Engineer: What surface does this binder cover? The target is a DUF5062 domain-containing protein from a Porticoccaceae bacterium.

Target: MYMNKTDDDNELLKKALIIGSKYIRARGYGEIESHDSQKLKVEFIYKALVQDKLIQPLAKDKISDPAMRKKLILWISRTLPVKK

Starting minibinder: SIRAFVREIRRRLRDESTPDEEVFDAARGLLRYLAENGLLDRLIERPSPGDRLSRFAASMSVPPDADDPEMLRLVRRQLKRIFLGQ

Analyst: It covers a target loop carrying Y29, E31, E33 and D36, and the adjoining helix bearing L40, F44 and K47. Every structure and binding outcome here is computed, not measured.

Engineer: Binder I44, in helix 3, has no steady target contact. Does I44L undermine what the design does well?

Analyst: No, predicted binding keeps pace. Leucine only grazes target R27 and Q51, apparently too lightly to matter. I44 stays.

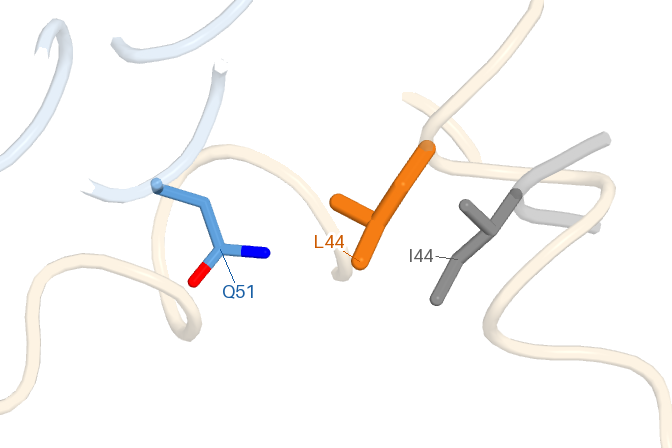
I44L near target Q51, with the old side chain gray, the new one orange and target residues blue. Dashes in these pictures mark polar contacts in a single prediction; the text follows the consensus of the predictions, so the two can differ.

Engineer: Binder R28, in helix 2, also lacks a steady contact. How does R28E affect the bound state?

Analyst: It is predicted to be stabilised, making this mutant the best design so far. Glutamate makes no steady contact either, so the contacts don't explain the gain.

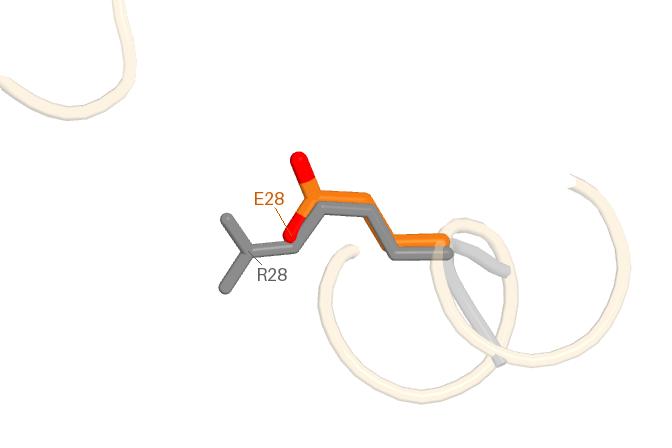
R28E, with no target residue close enough to draw.

Engineer: Binder M71, in helix 5, lies against target L40, E43 and K47. Would you expect M71D to help engagement?

Analyst: No, it is predicted to hinder it severely, leaving no reliable bound structure. Aspartate probably loses methionine's greasy reach while putting negative charge near target E43.

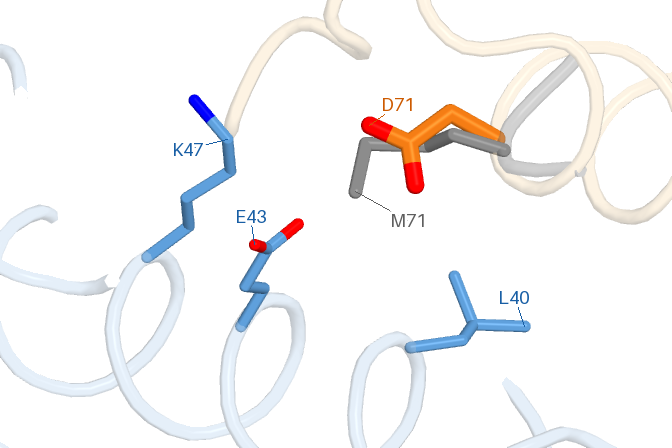
M71D laid onto the earlier pose, with target L40, E43 and K47.

Engineer: Binder E70, in helix 5, hydrogen-bonds to target S37, including its backbone, and rests on L40. Is E70Y tighter, looser or the same?

Analyst: Far looser in the prediction, with no dependable placement. A bulky ring probably cannot reproduce the carboxylate's hydrogen bonds.

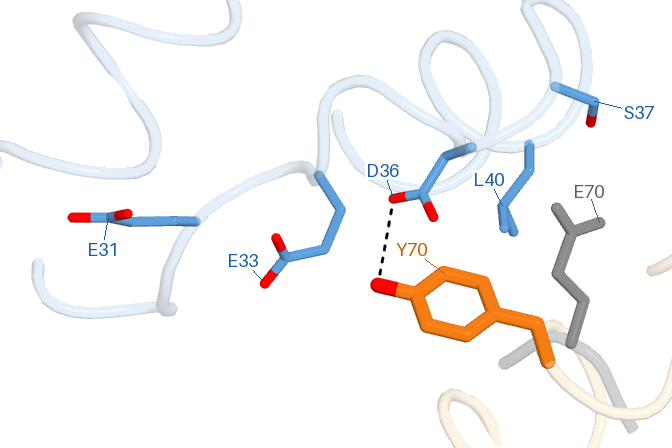
E70Y with target D36, S37 and L40.

Engineer: Binder loop residue V62 nestles among target Y29, F44, K47 and A48. Binder R77, in helix 5, forms salt bridges with target E33 and D36 and bonds to E31's backbone. With V62A and R77L, would binding suffer?

Analyst: Yes, predicted binding suffers badly, and the pose becomes uncertain. Alanine offers less packing and leucine no charge, but either replacement could be responsible.

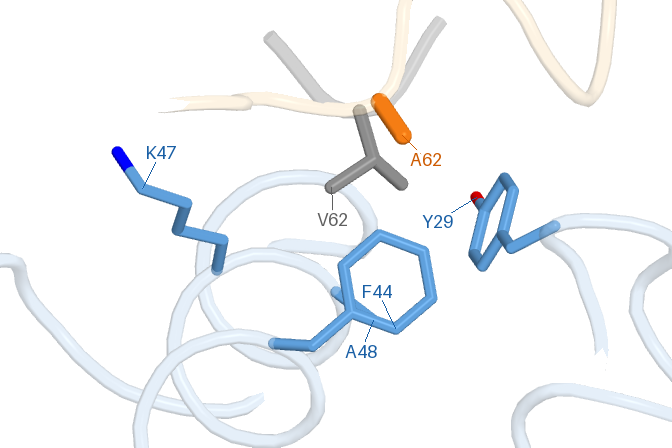
V62A laid onto the earlier pose, with target Y29, F44, K47 and A48.

Engineer: Binder S59, in helix 4, brushes target G28 and Y29. Does S59A undermine the best design so far?

Analyst: No, modelled binding is about level. Alanine brushes the same residues, suggesting the hydroxyl adds little here. Serine is kept.

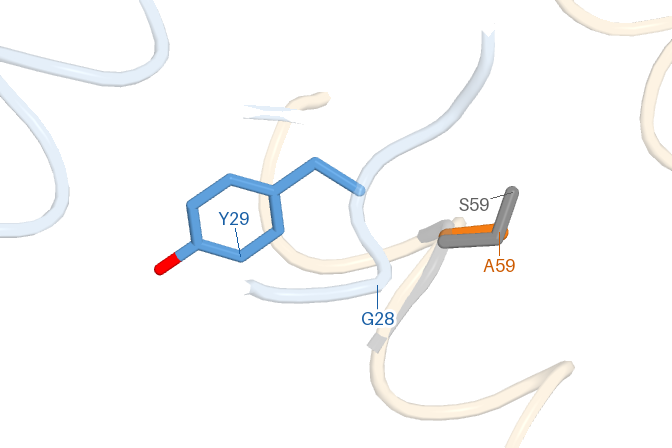
S59A with target G28 and Y29.

Engineer: Binder S61, also in helix 4, leans on target Y29. What does S61H do to the bound state?

Analyst: The model has it destabilised. Histidine keeps Y29, and both touches and hydrogen-bonds to target Q51, but binder D65 loses its salt bridge with target K47. The larger ring may displace the neighbouring binder loop.

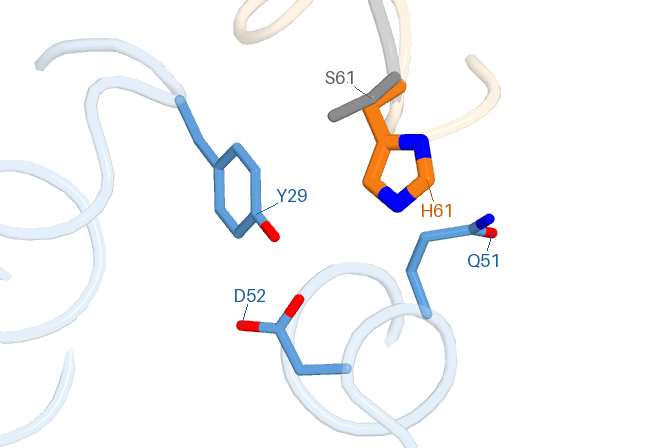
S61H with target Y29, Q51 and D52.

Engineer: Binder R81, in helix 5, forms salt bridges with target E31 and E33. Should R81L help engagement?

Analyst: No, it is expected to hinder it. Leucine makes no steady contact, and binder D65 and M71 both lose target K47. The acidic loop seems to favor a positive partner.

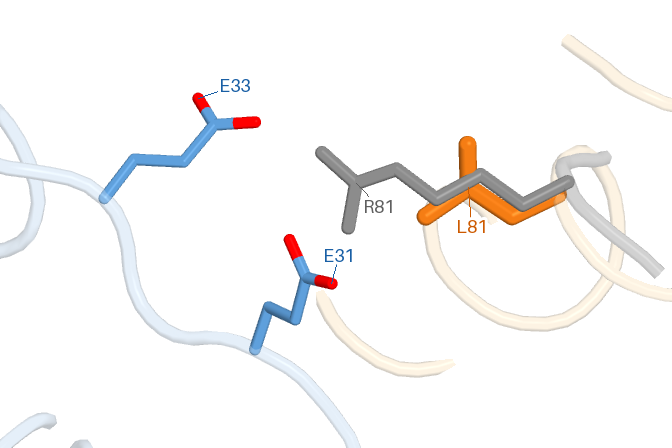
R81L with target E31 and E33.

Engineer: Back to binder R77, which holds target E31, E33 and D36. What is your verdict on R77K?

Analyst: Predicted binding is much looser, without a trustworthy pose. Lysine retains the charge, so arginine's reach and its ability to donate several hydrogen bonds across a flat group probably matter too.

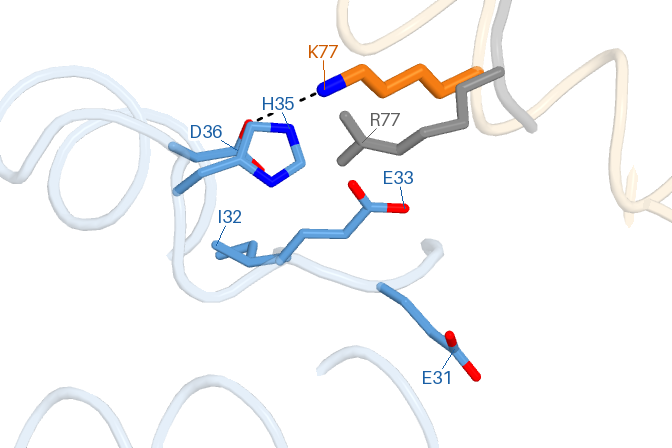
R77K with target E31, E33 and D36.

Engineer: Binder M71 touches target L40, E43 and K47, while binder V75, in the same helix, has no steady contact. Would binding suffer with M71A and V75L?

Analyst: Yes, the computed binding weakens. A71 only skims target L40, L75 gains no steady contact, and the bridge from binder D65 to target K47 goes. Lost methionine packing is plausible, though the replacements aren't separated.

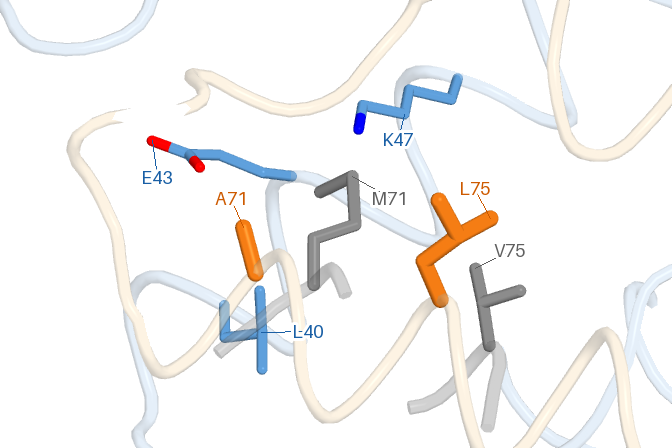
M71A and V75L with target L40, E43 and K47.

Engineer: Does S59N undermine the design, given binder S59's light touch on target G28 and Y29?

Analyst: Yes, according to the prediction. Asparagine bonds to target Y29's backbone, but binder M71 loses target K47, and binder R77 loses its bond to target E31's backbone. Since alanine is tolerated, the extra bulk may shift the binder.

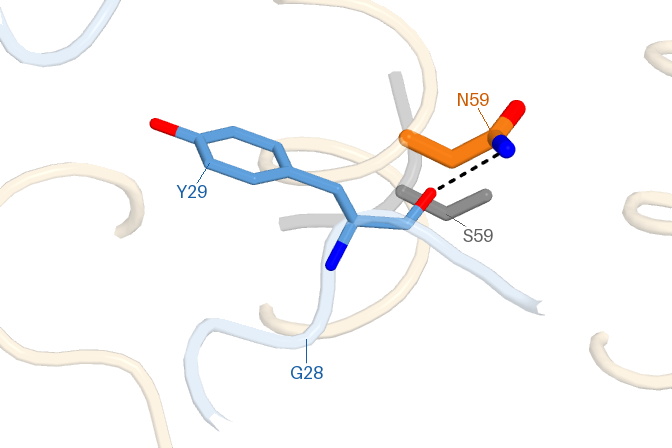
S59N with target G28 and Y29.

Engineer: Binder V62 sits among target Y29, F44, K47 and A48, and binder E70 bonds to target S37. How do V62T and E70Q affect the bound state?

Analyst: It is strongly destabilised in the model, with no convincing arrangement. Threonine brings a hydroxyl into a largely nonpolar site, and glutamine removes a charged hydrogen-bond acceptor. Either or both could be costly.

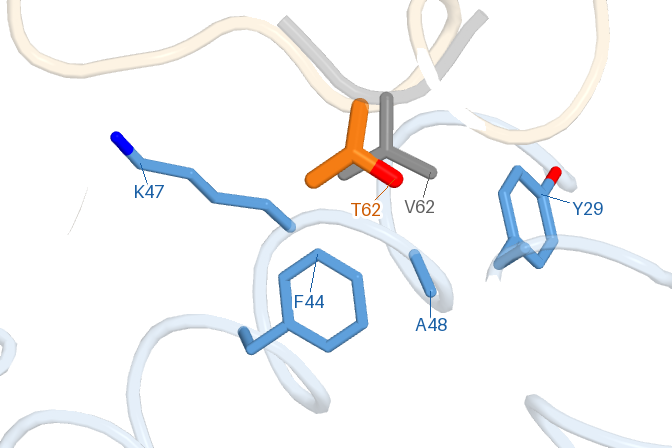
V62T with target Y29, F44, K47 and A48.

Engineer: Binder L74, in helix 5, rests on target L40 and F44. Would you expect L74K to help?

Analyst: No, predicted engagement falls sharply and the pose is unreliable. Burying a charge against these hydrophobic residues is probably expensive, despite the acids nearby.

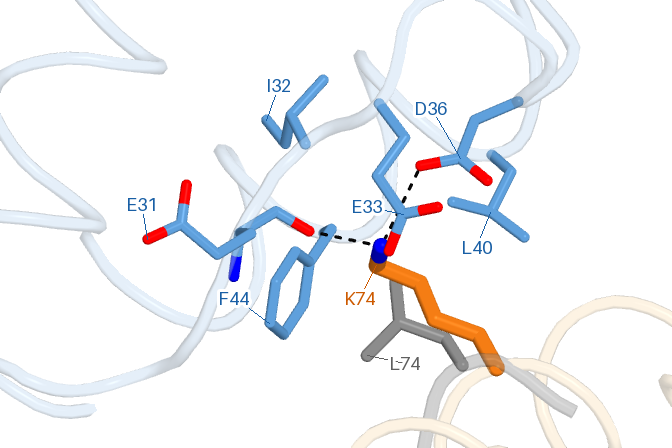
L74K with target E31, D36, L40 and F44.

Engineer: And L74G, at that same contact with target L40 and F44: tighter, looser or the same?

Analyst: Far looser by prediction, again with no credible pose. Glycine leaves nothing to pack and may also weaken the helix.

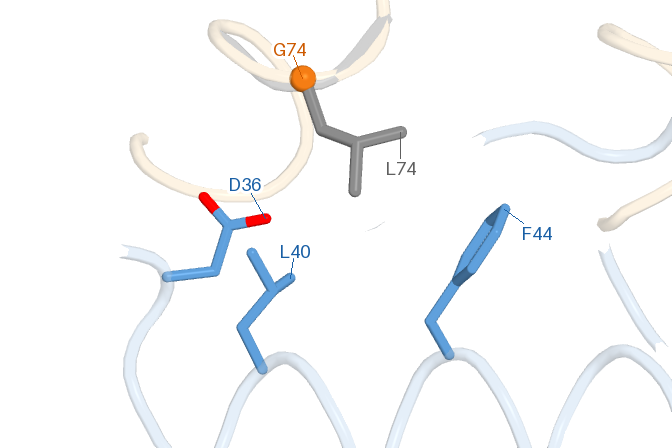
L74G laid onto the earlier pose, with target D36, L40 and F44.

Engineer: Alongside binder L74 on that patch, binder Q78 touches target G30 and bonds to E31's backbone. With L74F and Q78N, would binding suffer?

Analyst: No, predicted binding improves, and this becomes the best design so far. F74 keeps target L40 and F44 and adds G30, E31 and I32, while N78 retains the backbone bond. Binder D68 gains a salt bridge with target K39, though binder M71 loses target K47. The ring may fill the hydrophobic patch better, but the credit belongs to the pair.

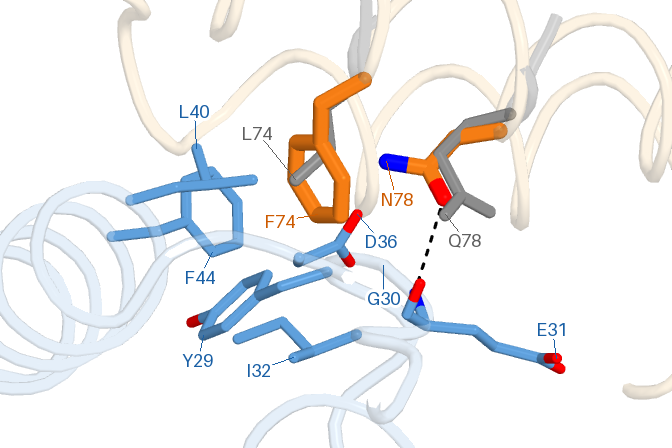
L74F and Q78N with target G30, E31, I32, L40 and F44.

Engineer: Binder S59 now shares a backbone hydrogen bond with target G28, and binder V62 contacts target Y29, F44, K47, A48 and Q51. Do S59A and V62D undermine this?

Analyst: Yes, heavily in the prediction, which finds no secure pose. Aspartate in a nonpolar site is the likelier cause, since S59A alone is tolerated, albeit in an earlier design.

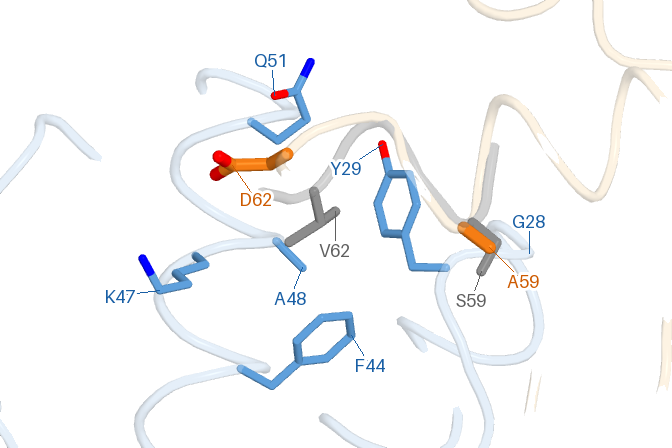
V62D and S59A laid onto the earlier pose, with target G28, Y29, F44 and K47.

Engineer: Binder I44 still has no steady contact. How does I44L affect the bound state in the best design so far?

Analyst: This time it is predicted to be greatly destabilised. L44 makes no steady contact, yet the interface rearranges. Binder A58, S61 and R81 gain contacts with target Y29, Q51 and E31 respectively, while binder S59, D68 and F74 lose theirs with target G28, K39 and G30. The effect is presumably indirect: a replacement harmless in one design can hurt another.

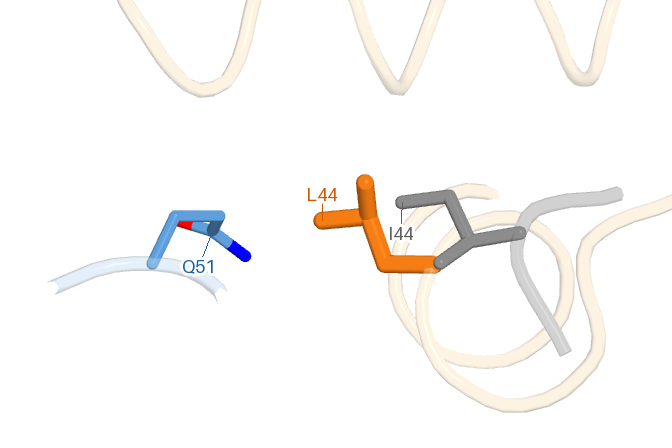
I44L near target Q51.

Engineer: Binder loop residue P64 has no steady contact. Would you expect P64H to help engagement?

Analyst: Yes, the prediction says it should, and this mutant becomes the best design so far. Histidine settles against target F44, probably extending the packing around that ring. Removing proline may also let the loop adjust.

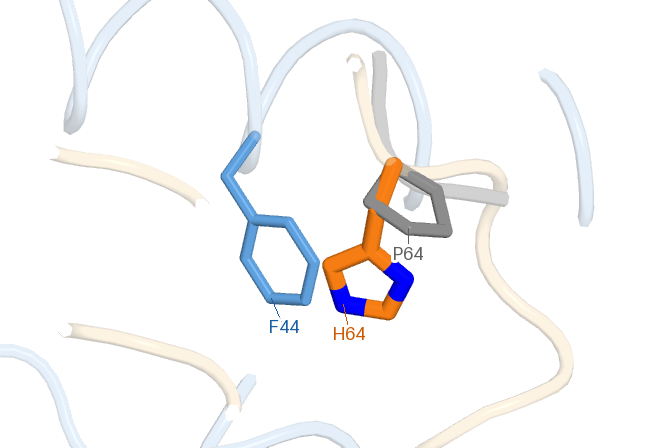
P64H with target F44.

Engineer: Which design is best overall?

Analyst: That one, carrying R28E, L74F, Q78N and P64H. It is predicted to bind far better than the start, with a confidently modelled interface.

Final sequence: SIRAFVREIRRRLRDESTPDEEVFDAAEGLLRYLAENGLLDRLIERPSPGDRLSRFAASMSVPHDADDPEMLRFVRRNLKRIFLGQ

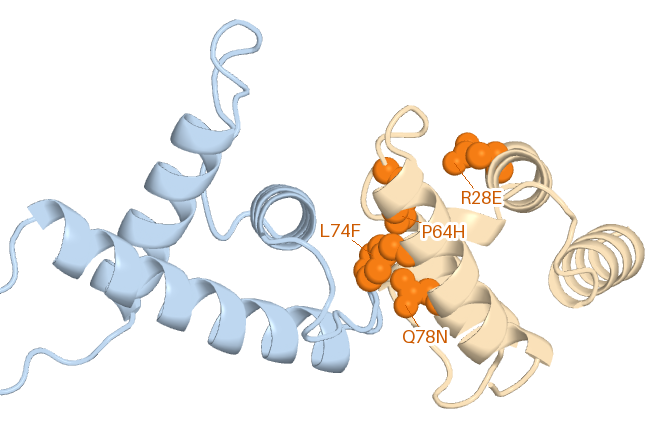
The final complex, with the target pale blue, the binder pale orange and side chains that differ from the start as orange spheres.

Engineer: So what does this target want from a binder?

Analyst: The predictions favor covering the patch around target L40 and F44 with nonpolar side chains and rings: binder V62, M71, H64 and F74, the last paired with N78, which bonds to the target loop's backbone. They favor arginines at binder 77 and 81 facing target E31, E33 and D36, glutamate at 70 bonding to target S37, and small residues at 59 and 61. E28 is favored for unexplained reasons.

They disfavor charge or lost bulk in the nonpolar contacts, lysine at binder 77, tyrosine at 70 and, once F74 and N78 are present, leucine at 44. A new hydrogen bond at the edge is also no predicted gain when it comes at the cost of established contacts.